A protein surface that mixes charged groups with small nonpolar patches poses a problem of exchange. Its glutamates, lysines and exposed backbone are well served by water, so a partner must replace the hydrogen bonds it displaces while fitting closely against the hydrocarbon in between. The target here, a glycosyl transferase family 1 domain-containing protein from Bacteroidota, presents such a surface to a nanobody.

Target sequence: MIVPLFSGSGIRIKIIEGMALGKAIISTAIGAEGIDYKNGENILIANTPEEFLEAVEKCSESREFCNFIGSNARKLIEEKHNLDLITQKLEKFYKMVLEN

Starting nanobody: QVKLQESGGGLVQPGGSLRLSCASSVPLSSIGTMGWYRQAPGKQRELVAGISRSGSTYYADSVKGRFTISRDDAKNTVFLQMNSLTTEDTAVYYCNANERSSRPFRDYWGQGTQVTVSS

Predicted structure:
Amino acid sequence: MIVPLFSGSGIRIKIIEGMALGKAIISTAIGAEGIDYKNGENILIANTPEEFLEAVEKCSESREFCNFIGSNARKLIEEKHNLDLITQKLEKFYKMVLEN
Amino acid sequence: QVKLQESGGGLVQPGGSLRLSCASSVPLSSIGTMGWYRQAPGKQRELVAGISRSGSTYYADSVKGRFTISRDDAKNTVFLQMNSLTTEDTAVYYCNANERSSRPFRDYWGQGTQVTVSS
């Protein structure tokens, strides 16, 4: 499954949520900031529309590749970002969105 | 620039084994994932086995239990051990690498090596 996410102040929570669900994430480097990702292993970094299209095409052509990247993403969330850290980031994001 | 060179393909009888090699022009530590894809005549290319820098592996259902992917960081090489081959495994096998760098996602392919399983 492909979840194309672009940079934005509220988007990091959706990236973490998607990774925890085992989704293949395409994100800008700014959007994924603060996540201990490895580009090409557990996330696909794209900073221009052309780079985004290349990543989407790769994932669209190979469901198996998407599943592989997504499973690596879930492993990262489970091993390196514990539930408490995920909860704190989600709470911070919701507070920011609700107060603005 | 990552360059990938496959070897080890050939003709084999059903039930036989082959070991494919993919030599990388760069250290495997700089690569996010490597994988073996195959493409049979008239079919789309499919990922059959993958291995991450962290050692996580992936296998397509059609090859689980028969194929093993591994890596040798000292030789900058990824291997695919293919056992219990059937005629349905006949395809061109391609090595693929996804660059792990601060740069945006990049995808690199080898030239391919033919595997033919003939009864």

Residues are numbered sequentially along each chain, without an antibody numbering scheme. Nothing here is measured: the structures are computed, and each effect on binding is a judgment drawn from the modelled interface.

The starting nanobody serves as the baseline until a design improves on it. The first substitution, Tyr58 to Phe in CDR2, is predicted to diminish binding. It keeps the aromatic ring and removes the hydroxyl, but neither version settles into a reliable position on the target, so no particular contact explains the loss.

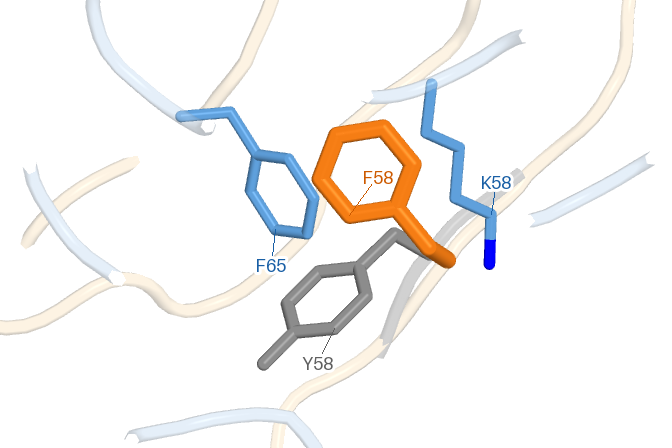
Tyr58 to Phe near target Lys58 and Phe65, with the old binder laid onto the new pose, the old side chain gray, the new one orange and target residues blue. Dashes in these pictures mark polar contacts in a single prediction; a bond that most other predictions lack is treated as absent in the text.

Changing Ile51 to Phe, also in CDR2, lowers predicted binding as well. A branched aliphatic side chain gives way to a larger ring, but the placement is uncertain before and after, and the cause remains open.

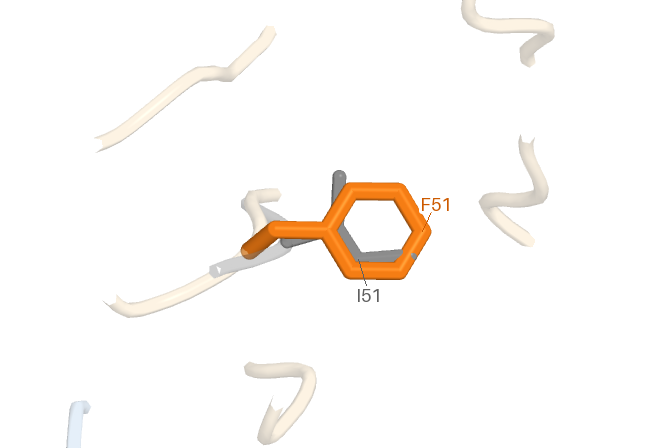
Ile51 to Phe, with the old binder laid onto the new pose and no target residue near enough to draw.

In CDR3, Phe105 to Glu is expected to weaken binding. A carboxylate costs far more to remove from water than a phenyl ring, which could matter if this position is buried. Without a dependable pose for either version, that is only conjecture.

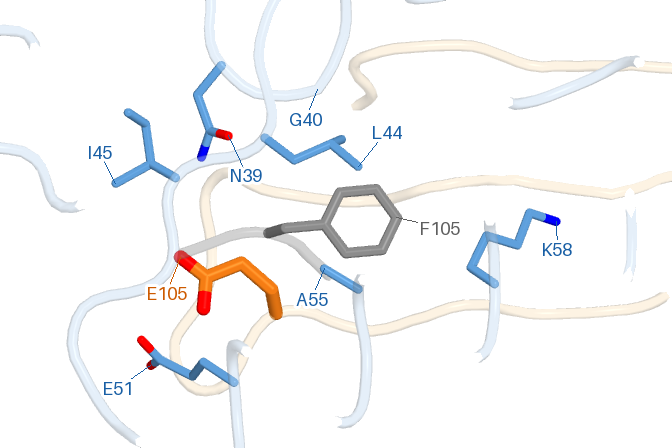
Phe105 to Glu, with target residues including Leu44, Ile45, Glu51, Ala55 and Lys58.

Ser56 to Asn in CDR2 is predicted to boost binding, and this design becomes the baseline. The nanobody now adopts a well-defined pose, in which Asn56 hydrogen-bonds to target Asn72 and rests against both that residue and target Lys75. An amide reaches farther than a serine hydroxyl and offers separate donor and acceptor groups, which plausibly suits it to pairing with another amide on a helix surface.

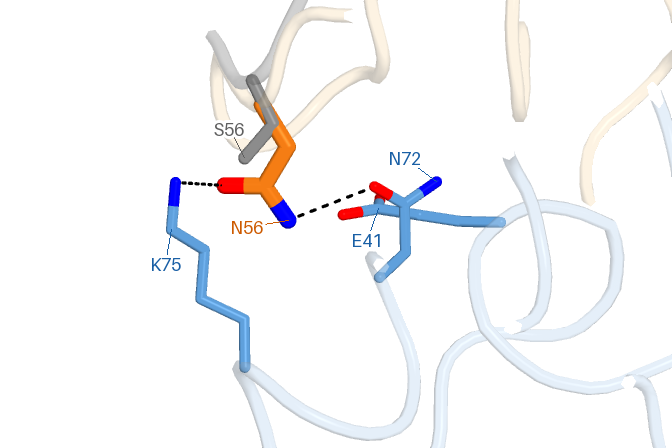
Ser56 to Asn, with target Glu41, Asn72 and Lys75.

With Asn56 in place, Ser102 to Asn in CDR3 leaves predicted binding about the same. Neither residue makes lasting contact with the target. A backbone hydrogen bond appears from binder Asp107 to target Glu54, but it brings no clear benefit, and the substitution is not kept.

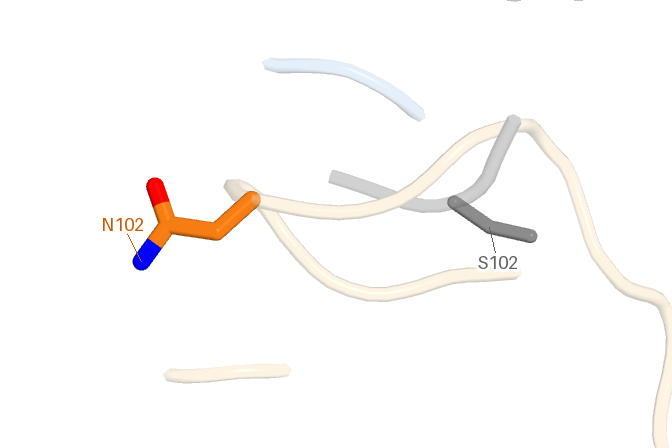
Ser102 to Asn, with the old binder superposed on the new pose and no target residue within drawing range.

Asn98 to Lys, in the same loop, is predicted to diminish binding. The asparagine hydrogen-bonds to the backbone of target Gly40, whereas the lysine design has no reliable pose. A short neutral amide probably fits against this loop in a way that a long, charged side chain cannot.

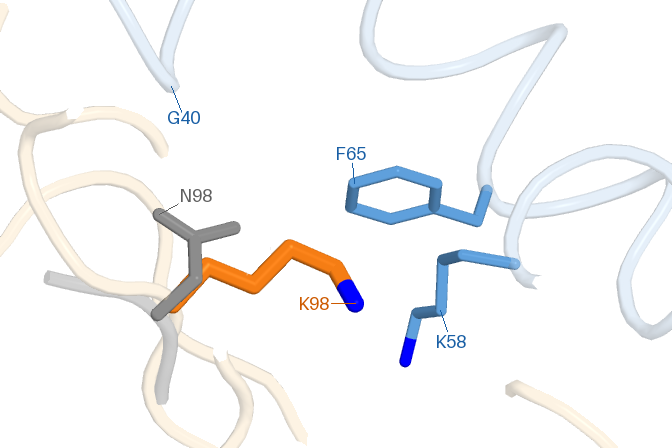
Asn98 to Lys, with the variant laid onto the earlier pose beside target Gly40, Lys58 and Phe65.

Computed binding also falls when Ser54 is changed to Arg in CDR2. The serine hydrogen-bonds to target Glu41 through both backbone and side chain, and with arginine the complex becomes ill-defined. Although arginine complements glutamate in charge, the likely requirement here is geometric: a small hydroxyl side chain lets the neighbouring backbone engage the same partner.

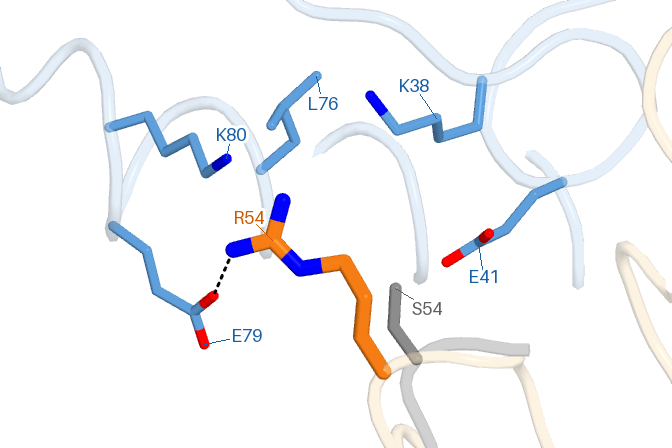
Ser54 to Arg, with target Lys38, Glu41, Leu76, Glu79 and Lys80.

Arg103 to His in CDR3 makes little difference to predicted binding. The arginine only grazes target Asn39, and the histidine brushes Ala29, Asn39, Ile45 and Asn47 just as lightly, while binder Asn56 loses its packing against target Asn72. A wider spread of glancing contacts apparently adds little, and the baseline retains Arg103.

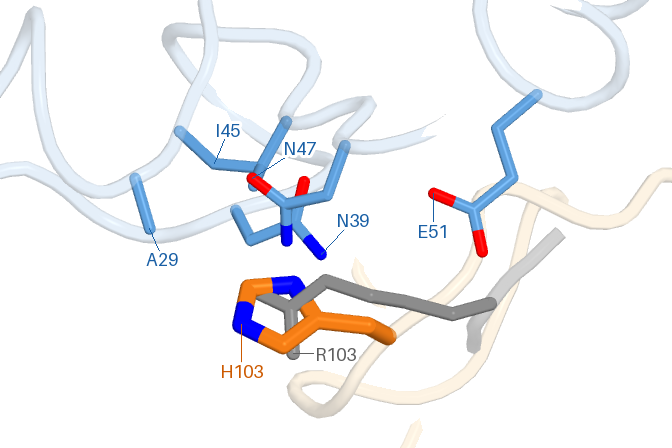
Arg103 to His, with target Ala29, Asn39, Ile45, Asn47 and Glu51.

Changing Arg100 to Gly in CDR3 boosts predicted binding, and Gly100 joins Asn56 in the baseline. Locally something is lost, since the arginine backbone hydrogen-bonds to target Asn39 and the glycine hardly meets that residue. Elsewhere, however, binder Thr33 gains a backbone-to-backbone hydrogen bond with target Gly40, and binder Arg106 forms a salt bridge with target Glu54. Glycine removes bulk and permits backbone angles that other residues disfavor, so it may let the loops seat more comfortably.

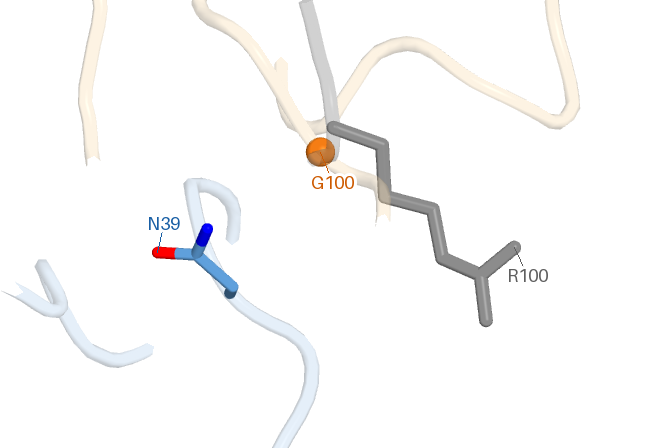
Arg100 to Gly, with target Asn39.

Phe105 to Tyr is predicted to be neutral for binding and is not carried forward. Either ring lies against target Leu44, Glu54, Ala55 and Lys58, and either backbone hydrogen-bonds to that of target Ile45. Binder Asn98 also gains packing against target Gly40, without evident advantage. The patch combines nonpolar side chains with the hydrocarbon stems of charged ones, which would explain why it accepts an added hydroxyl although glutamate fares poorly at this position in the starting nanobody.

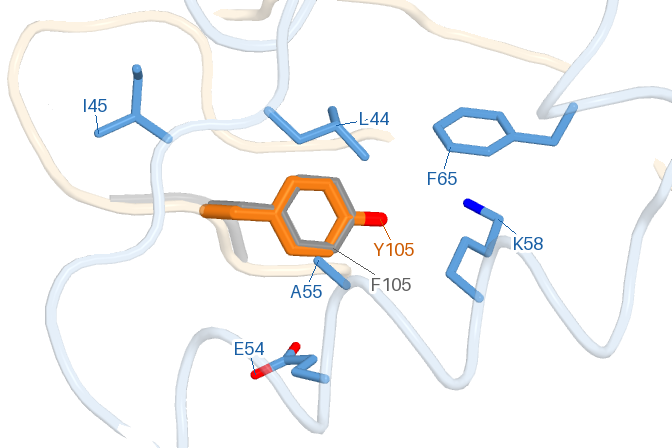
Phe105 to Tyr, with target Leu44, Ile45, Glu54, Ala55, Lys58 and Phe65.

After Ser101 to Ala in CDR3, modelled binding is essentially unchanged. The serine backbone hydrogen-bonds to target Asn39, while alanine has no persistent contact. That bond therefore seems dispensable, though the baseline keeps the serine.

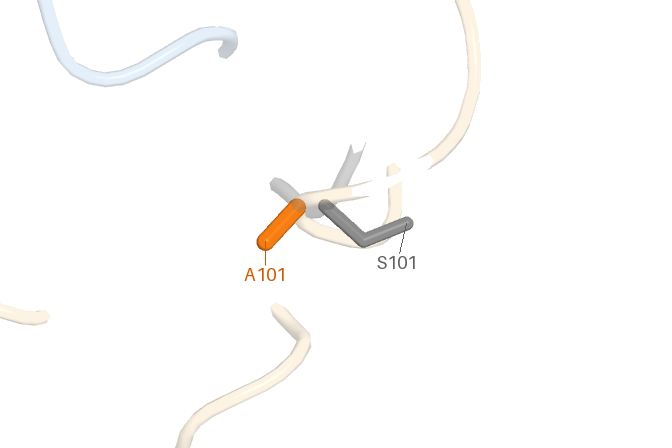
Ser101 to Ala, with no target residue close enough to show.

Shortening Glu99 to Asp in CDR3 neither boosts nor diminishes predicted binding appreciably. Both acids skim target Asn39 and Gly40, so there is probably little for the missing methylene to disturb. Glu99 stays.

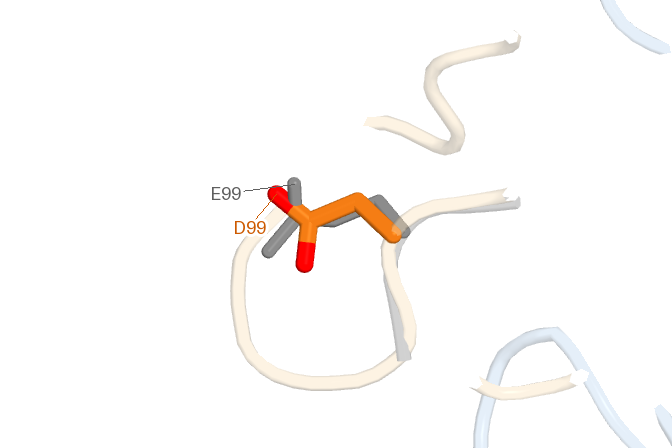
Glu99 to Asp, with no target residue in drawing range.

In CDR1, Met34 to Val leaves expected binding level with the baseline and is not adopted. The methionine's faint contact with target Phe68 disappears. Around target Gly40, binder Thr33 loses its backbone-to-backbone hydrogen bond while binder Asn98 gains packing, changes that may offset each other.

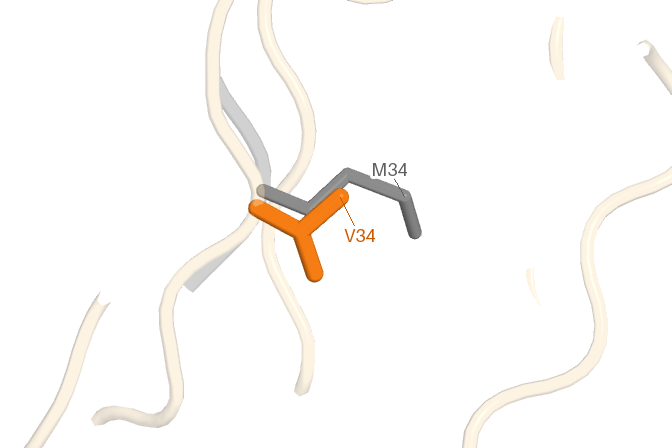
Met34 to Val, with no target residue near enough to appear.

Pro104 to Gly in CDR3 is predicted to boost binding, and it enters the baseline alongside Asn56 and Gly100. Proline sits against target Glu51, whereas glycine only brushes Glu51 and Ile45. The gains lie elsewhere in the loop, where binder Asn98 closes against target Gly40 and binder Asp107 against target Glu54. Releasing the constraint of the proline ring plausibly lets CDR3 follow the surface more closely. The Asn98 contact is unlikely to be the whole explanation, because it also arises in designs with unchanged predicted binding.

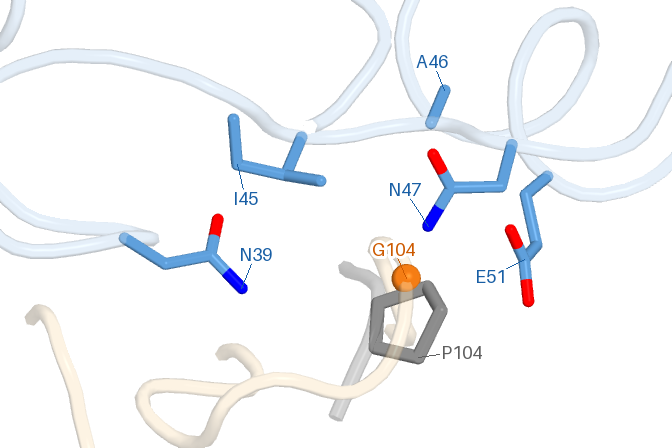
Pro104 to Gly, with target Asn39, Ile45, Ala46, Asn47 and Glu51.

Ser102 to Asn, now made between Gly100 and Gly104, again has no appreciable effect on computed binding. Even in this altered loop, neither residue holds a contact with the target, and the serine remains.

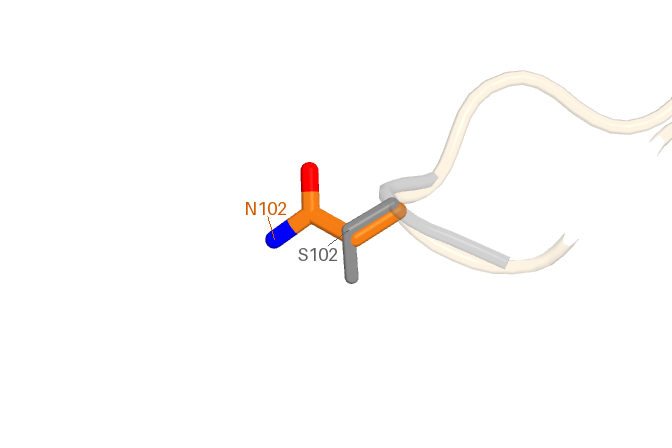
Ser102 to Asn, with no target residue close enough to draw.

Ser52 to His in CDR2 is predicted to diminish binding sharply. The serine fits against target Glu41, and the histidine design cannot be placed with confidence. An imidazole ring probably crowds the spot where CDR2 gathers around this glutamate, echoing the result of enlarging binder Ser54.

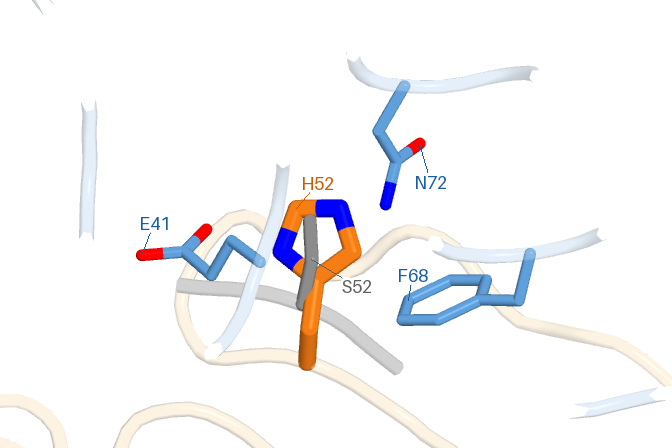
Ser52 to His, with target Glu41, Phe68 and Asn72.

The best design overall combines Ser56 to Asn, Arg100 to Gly and Pro104 to Gly. It is predicted to bind far better than the starting nanobody, and its interface is modelled with confidence.

Final sequence: QVKLQESGGGLVQPGGSLRLSCASSVPLSSIGTMGWYRQAPGKQRELVAGISRSGNTYYADSVKGRFTISRDDAKNTVFLQMNSLTTEDTAVYYCNANEGSSRGFRDYWGQGTQVTVSS

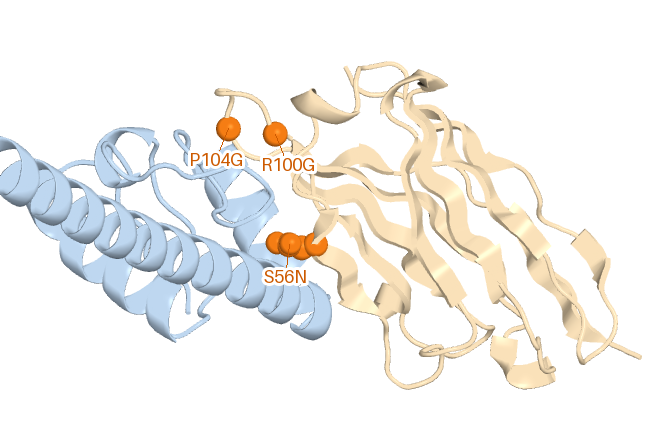
The whole final complex, with the target pale blue, the binder pale orange and the substituted positions 56, 100 and 104 as orange spheres.

The predictions favor a binder that meets the target loop from Lys38 to Glu41 with short polar side chains and its own backbone. Binder Ser52 and Ser54, with the backbone of Arg53, hold target Glu41, while Arg53 also lies against target Lys38. Binder Thr33 and Asn98 engage target Gly40, and the backbones of binder Ser101 and Arg103 hydrogen-bond to target Asn39. At binder position 56, an amide that reaches target Asn72 is preferred to serine.

The nonpolar patches call for rings and aliphatic groups. Either Phe or Tyr at binder position 105 covers the area around target Leu44 and Ala55, while binder Leu47 and Tyr58 rest on target Phe65 and Phe68, respectively. Complementary charges complete the interface: binder Arg106 pairs with target Glu54, and binder Asp107 with target Lys58, which also hydrogen-bonds to binder Tyr37 and Asn96.

Within CDR3, the predictions favor glycine at positions 100 and 104, apparently for what it allows other residues to do, and are indifferent to the substitutions tried at 99, 101, 102 and 103. They disfavor Phe at 51 or 58 and Glu at 105, though only in designs without a reliable pose. The clearest thing to avoid is a bulky or long charged side chain at binder position 52, 54 or 98, where small polar residues fit closely against the target loop.